# Reshaping a minibinder against the KH-like domain of Der

The target was the KH-like domain of the GTPase Der from Chloroherpeton thalassium.

Target sequence: MKIDTSRLNNLMLNDIKRTPPSSKSGKEIKIKYLTQLATEPPLFGLFAGNPQLIEEHYKRFLERKLREHFGFEGTPIELKFRRK

Starting binder: MSELERIYREVERLLRRGLDPHDVREILRIAERLAVLLFDESVEVEDEDVDEVLDVAQEFAEMYNSGKPVDRETVERFYEILERILELERRRR

Predicted complex (target, then binder):
């Protein structure tokens, strides 16, 4: 399933704003933009600053929100990060 | 013709024709296509230009989501970024 990029960003960036990622170092983690790179399995690319500091728990939060908004129940979701 | 070059010419066409206030959807889709190319590292770009592309894409998305007309100044910024990216690609042979 291909998700409209404007809708993907509108919903996901709002969730991220409400529950921002934190780092143990105190450095800011900023997720700036999302794009969908593939559909089988769904692969989402995220442009982010300091993406190496994102904890696994937060990645699962992102997956939960993707499923909540768009479905994918029972489907593995892959996340890939590009350092900006 | 590369996808990058195709994107560049699509934006050029919009600017030459004169922007319709409703062209925001078309320009947003073009910006989204560029973001995919930049993520895939198939185009070598400066980090600053990536940041500018993402900023412009978000500005277009805000215009689209708010029902506002496309801003010509923002489209011209997008075109200038594209021109720099394309020139860098061509200089690398």
């Amino acid at each position: 399933m291909k998700i409209d990029t404007s809708r993907l960003n509108n919903l996901m960036l709002n969730d991220i704003k409400r529950t921002p990622p934190s780092s143990k170092s105190g450095k800011e983690i900023k997720i700036k933009y999302l794009t969908q790179l593939a559909t089988e399995p769904p692969l989402f690319g995220l442009f982010a600053g300091n993406p190496q500091l994102i904890e696994e728990h937060y990645k699962r939060f992102l997956e939960r929100k993707l499923r909540e908004h768009f479905g994918f129940e029972g489907t593995p979701i892959e996340l890939k990060f590009r350092r900006k | 013709m590369s996808e990058l070059e195709r994107i560049y010419r699509e934006v050029e066409r919009l600017l030459r024709r004169g922007l319709d206030p409703h062209d925001v959807r078309e320009i947003l889709r073009i910006a989204e296509r560029l973001a995919v190319l930049l993520f895939d590292e198939s185009v070598e770009v400066e980090d600053e230009d990536v940041d500018e592309v993402l900023d412009v894409a978000q500005e277009f998305a805000e215009m689209y989501n708010s029902g506002k007309p496309v801003d010509r100044e923002t489209v011209e910024r997008f075109y200038e970024i594209l021109e720099r990216i394309l020139e860098l690609e061509r200089r690398r042979r």

All structures and changes in binding described here came from a computational model judging predicted interfaces, and none was measured.

## The end of helix 2 and the target's strands

In round 1, the L38D swap seemed to hurt predicted binding badly. Binder L38 had made a backbone hydrogen bond to target R82, but with aspartate there the model could not place the binder reliably. A backbone bond needs no particular side chain, so the likelier problem was a charge near the hydrophobic face of the target's strands. The starting design remained the template, the best design so far and the basis for the next swap.

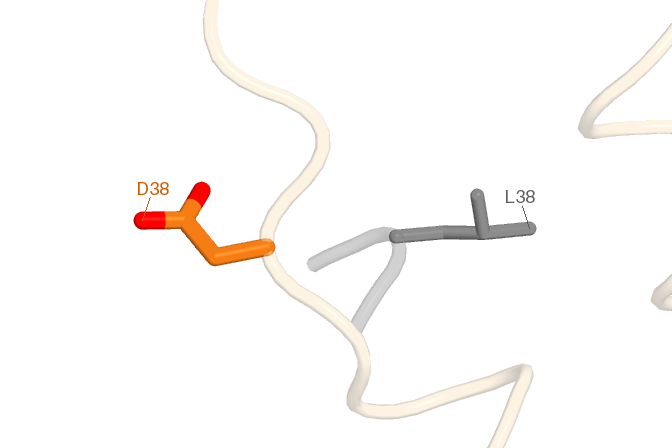
L38D laid onto the earlier pose, with the old side chain gray and the new one orange; target residues, blue in other close-ups, are too distant to be drawn. Here and below, any dashes link polar atoms that lie close in one sampled model; a bond that most other predictions lack is treated as absent in the text.

Carrying V36Y/L38R in round 2, the binder was predicted to attach far less firmly. Binder V36 had only grazed target T35, Q36 and L37, and the variant had no trustworthy pose. Tyrosine may have been too bulky, or arginine unwelcome near target R82, but the two effects could not be separated.

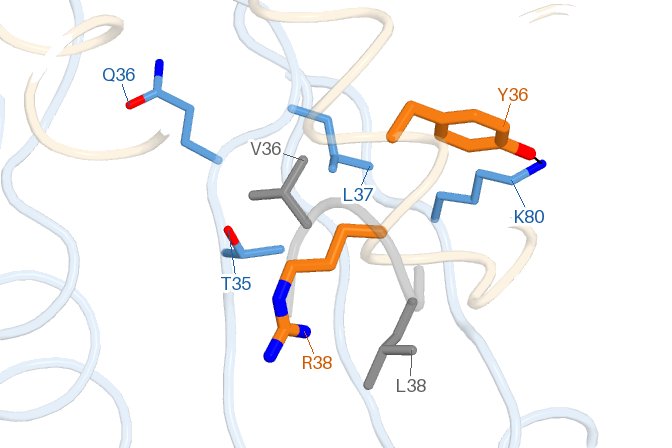
V36Y/L38R with target T35, Q36, L37 and K80.

For L38F in round 3, the model expected binding to rise. Binder F38 kept the backbone bond to target R82 and added packing against target F47. Nearby, binder A35, V36 and F39 gained contacts with target F47, L37 and T35, respectively. An aromatic partner for F47 probably seated this end of the helix more snugly, and the variant became the template.

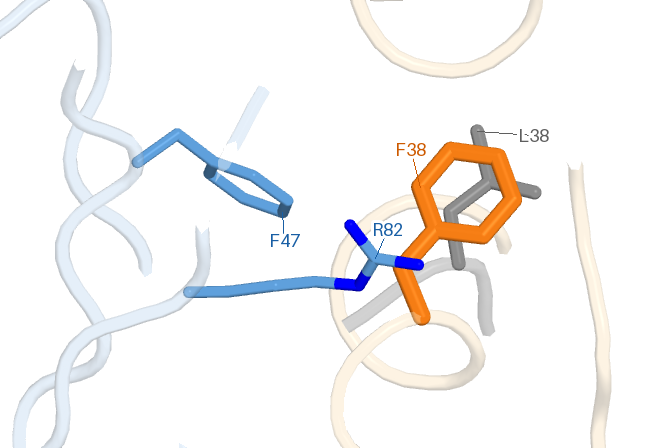
L38F with target F47 and R82.

## Along helices 2 and 3

The E32Q variant of round 4 was a far weaker predicted binder than the template. Binder E32 had formed a salt bridge with target K2 while hydrogen bonding to and resting against target T5. Glutamine keeps the length but trades the carboxylate for a neutral amide, and no dependable pose emerged. The site appeared sensitive to the kind and placement of its polar group.

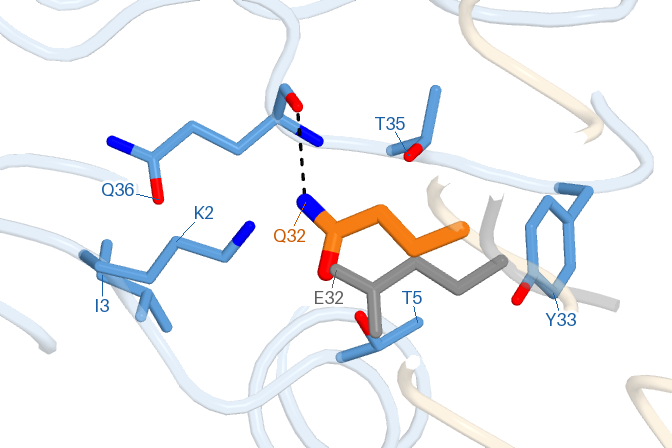
E32Q with target K2, I3, T5, Y33, T35 and Q36.

In round 5, A35L seemed to hurt modelled binding. Binder A35 had touched target F47, and leucine reached target Y33 as well. On helix 3, however, binder V50 lost its contact with target K84, and binder D51 its salt bridge to target K32. The added packing may not have paid for those losses, and the template kept alanine.

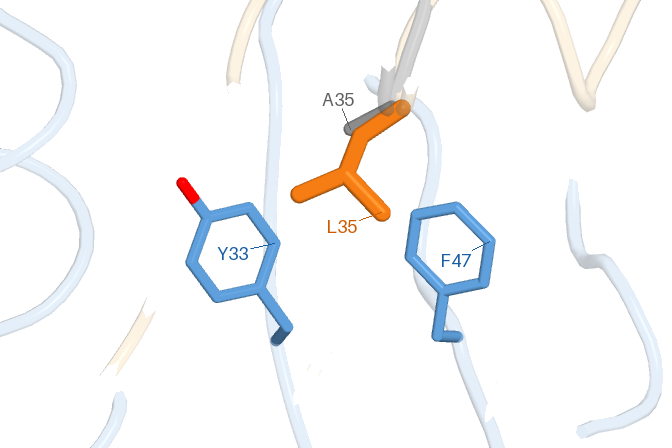
A35L with target Y33 and F47.

With F39L/D47A/L54E in round 6, the binder was expected to hold on much less firmly. Binder F39 had lain across target T35, L37, G45 to F47 and K80 to R82. Binder D47 had paired with target R82, and binder L54 had covered target K32, Y33 and F47. The variant could not be placed with confidence. Losing a ring, deleting a salt bridge and putting a charge against aromatic residues were all plausible causes.

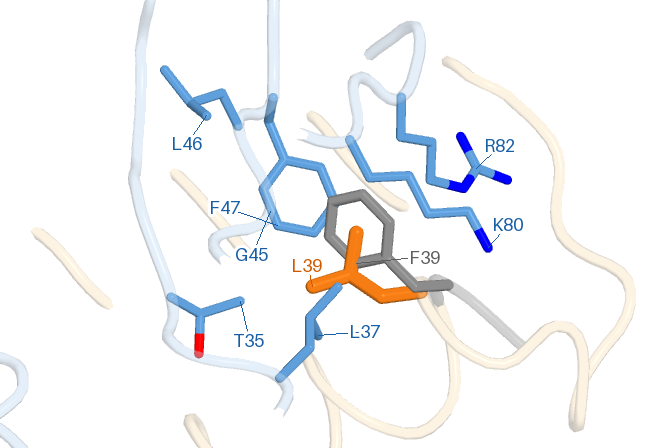
F39L laid onto the earlier pose, with target T35, L37, G45, L46, F47, K80 and R82.

For L28F in round 7, the model expected binding to fall steeply. Binder L28, on helix 2, had no lasting contact with the target, whereas phenylalanine reached target T5 and S6. The only contact lost was between binder V50 and target K84, so the contacts did not explain a drop this large.

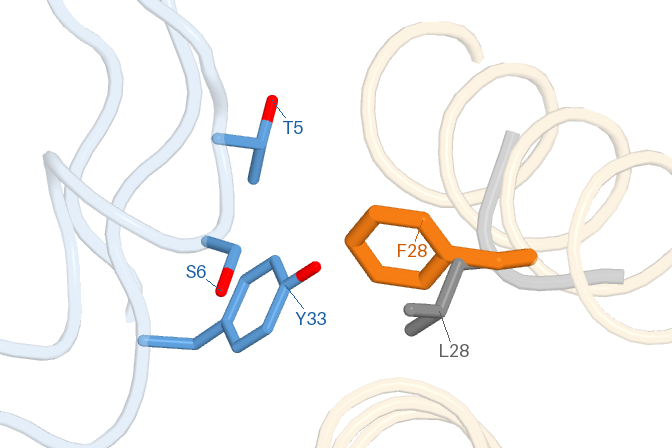
L28F with target T5, S6 and Y33.

The V36F/F39L/L54A variant of round 8 was computed to bind far more weakly than the template. Binder V36 had rested on target L37, while binder F39 and L54 both touched target F47, and the variant found no convincing pose. Shrinking those two side chains probably hollowed out the hydrophobic centre, though crowding from the new ring at 36 could also have contributed.

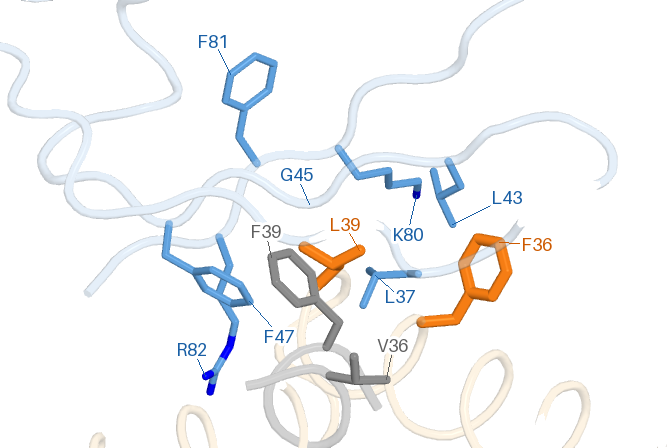
V36F and F39L with target L37, L43, G45, F47 and K80 to R82.

In round 9, D51R appeared to do severe harm to predicted binding. Binder D51, on helix 3, had formed salt bridges with target K32 and K84, and with arginine the model could not settle on a complex. A positive charge between two lysines presumably turned attraction into repulsion. The template still carried only L38F.

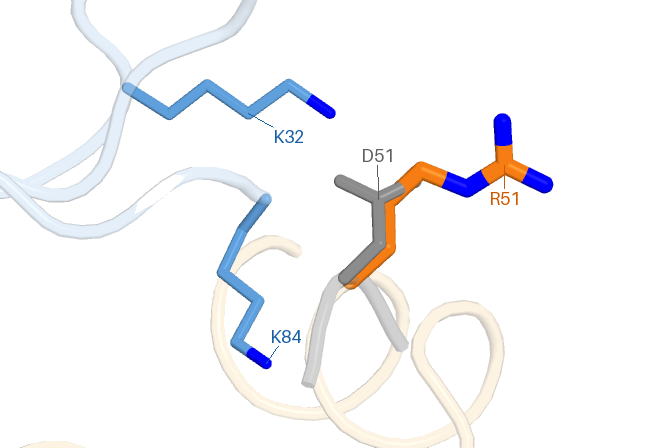
D51R with target K32 and K84.

## Around the target's helix and Y33

Carrying A35L/A61L in round 10, the binder was predicted to attach more firmly. Binder L35 again covered target Y33 and F47, with the same helix 3 losses as in round 5. Binder L61 now reached target S6, where alanine had made no regular contact. Binder Y64 also met S6, binder Q58 leaned on target Y33, and binder E32 gained a hydrogen bond to target T35.

Since A35L alone had fared worse on the same template, adding A61L made the difference, perhaps by bracing helix 3 against the target's helix. Whether it needed L35 was untested. Both swaps entered the template.

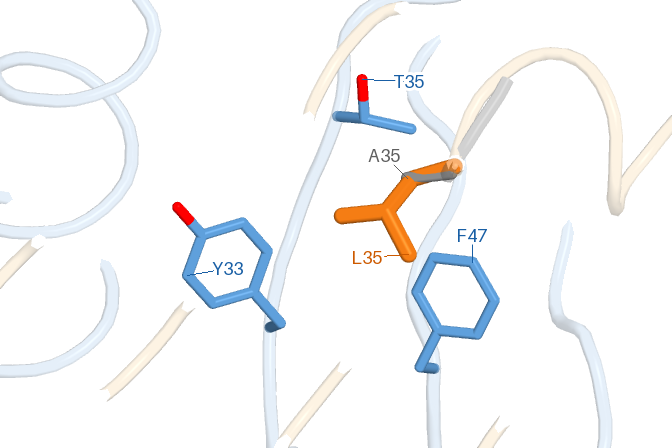
A35L with target Y33, T35 and F47.

For L28F/E89Q in round 11, the model expected binding to fall. Binder L28 had only brushed target T5 and Y33. Phenylalanine lay against both and against target S6, and binder E32 gained a hydrogen bond to T5. Binder position 89, on helix 4, engaged the target in neither form. These gains did not account for the decline, and the pair was dropped.

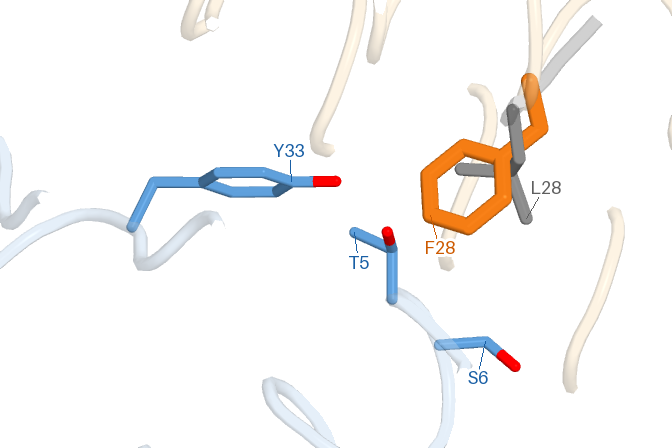
L28F beside target T5, S6 and Y33.

## The flanks and centre of the binding face

The V24A variant of round 12 was about level with the template in predicted binding. Neither valine nor alanine at this helix 2 position made a persistent contact with the target, which probably explained the indifference. The template kept valine.

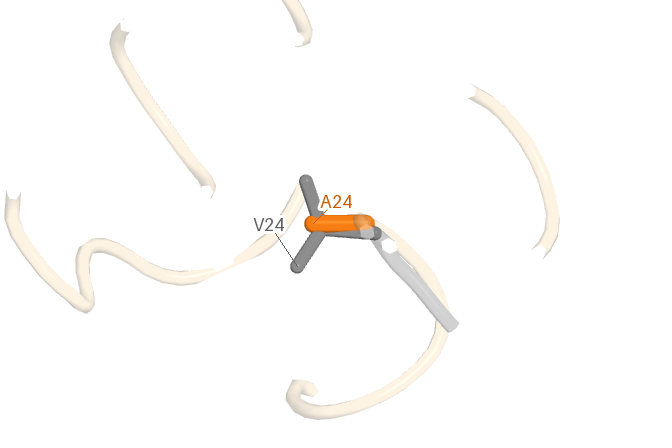
V24A, with no target residue near enough to be drawn.

In round 13, F38L/D55K seemed to weaken computed binding. Back as leucine, binder residue 38 made a backbone bond to target R82 but no longer packed against target F47. Lysine at binder position 55 gave up the salt bridge to target K32, and binder L54 lost touch with target Y33. The result agreed with round 3, although the charge reversal could have shared the blame.

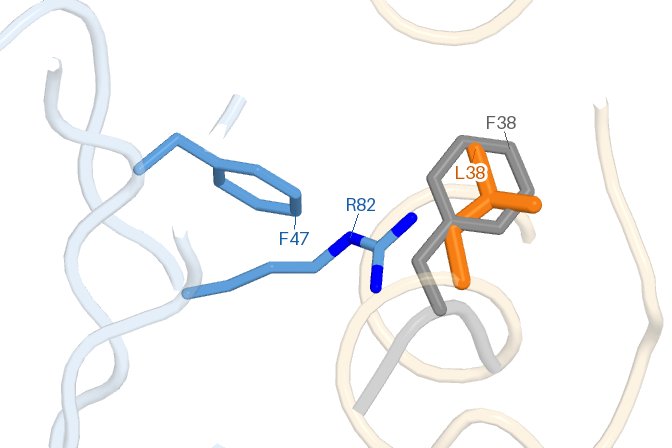
F38L with target F47 and R82.

With L28F alone in round 14, the binder was expected to attach less firmly. As in round 11, the ring met target T5, S6 and Y33, and binder E32 gained its bond to T5. The penalty therefore did not require E89Q. The ring may have fitted poorly among its neighbours in this template, though the contacts showed no cause.

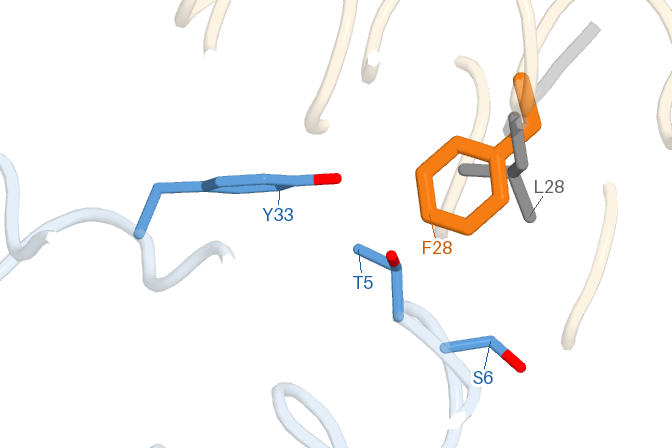
L28F and target residues T5, S6 and Y33.

For L28F/E32N/D51E in round 15, the model expected binding to rise. Binder F28 again lay against target T5, S6 and Y33. One turn along, binder N32 gave up glutamate's salt bridge to target K2 but hydrogen bonded to target T5, Y33 and T35. Binder D51 had by then only skimmed target K32 and K84, and the longer glutamate reached K84 for packing and a salt bridge. Binder V36 gained target T35, while binder A57 and Q58 let go of target Y33.

The shorter asparagine may have made room for the ring while placing its amide better than glutamine had, or the restored salt bridge may have mattered more. No variant separated these explanations. All three swaps joined the template.

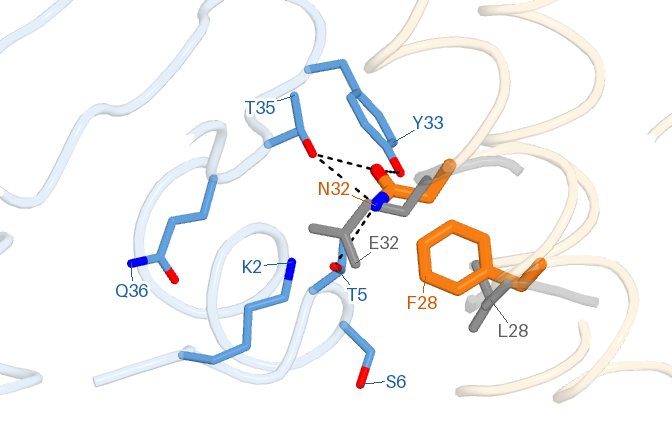
L28F and E32N with target K2, T5, S6, Y33, T35 and Q36.

The E44P/V50I variant of round 16 was essentially no different from the template in modelled binding. Binder position 44, in a loop, stayed clear of the target. Isoleucine at binder position 50 kept valine's contact with target F47 and added target K84, which binder L54 also reached. Extra packing against a flexible terminal lysine was perhaps worth little, and neither swap was kept.

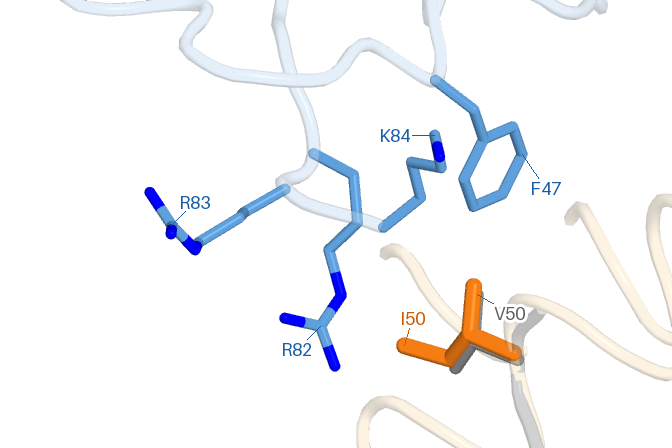
V50I with target F47, R82, R83 and K84.

## The interface as a whole

The best design came from round 15. It carried L28F/E32N/A35L/L38F/D51E/A61L and was predicted to bind far better than the start, with a confidently modelled interface.

Final binder: MSELERIYREVERLLRRGLDPHDVREIFRIANRLLVLFFDESVEVEDEDVEEVLDVAQEFLEMYNSGKPVDRETVERFYEILERILELERRRR

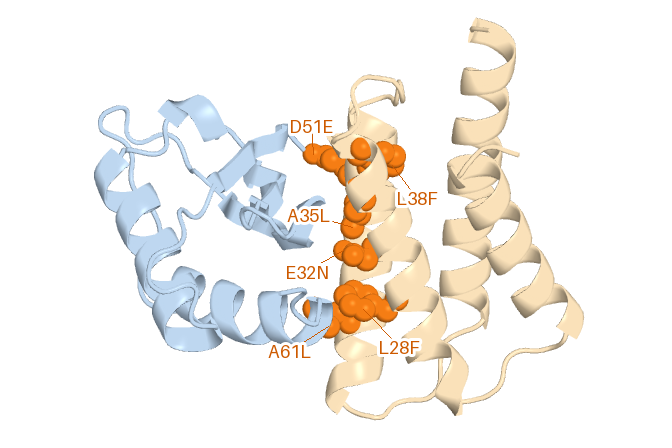
The final complex, with the target pale blue, the binder pale orange and side chains that differ from the start as orange spheres.

The predictions favored hydrophobic cover over target Y33, L37 and F47, supplied by binder L35, V36, F38, F39, V50 and L54. Phenylalanine at 38 was the clearest single gain. Binder F39 and L54 looked worth keeping, although they were only ever changed alongside other residues.

Around that patch, the model preferred acidic side chains facing basic ones, with binder D47, E51 and D55 opposite target R82, K84 and K32. Toward the target's helix, it favored leucine at binder position 61 together with L35, and a short hydrogen-bonding asparagine at 32 together with F28 and E51.

The predictions argued against charge at binder position 38, glutamine at 32, and positive charge at 51 and probably 55. They also disfavored L35 or F28 without their accompanying swaps, since each touched more of the target on its own yet lowered predicted binding.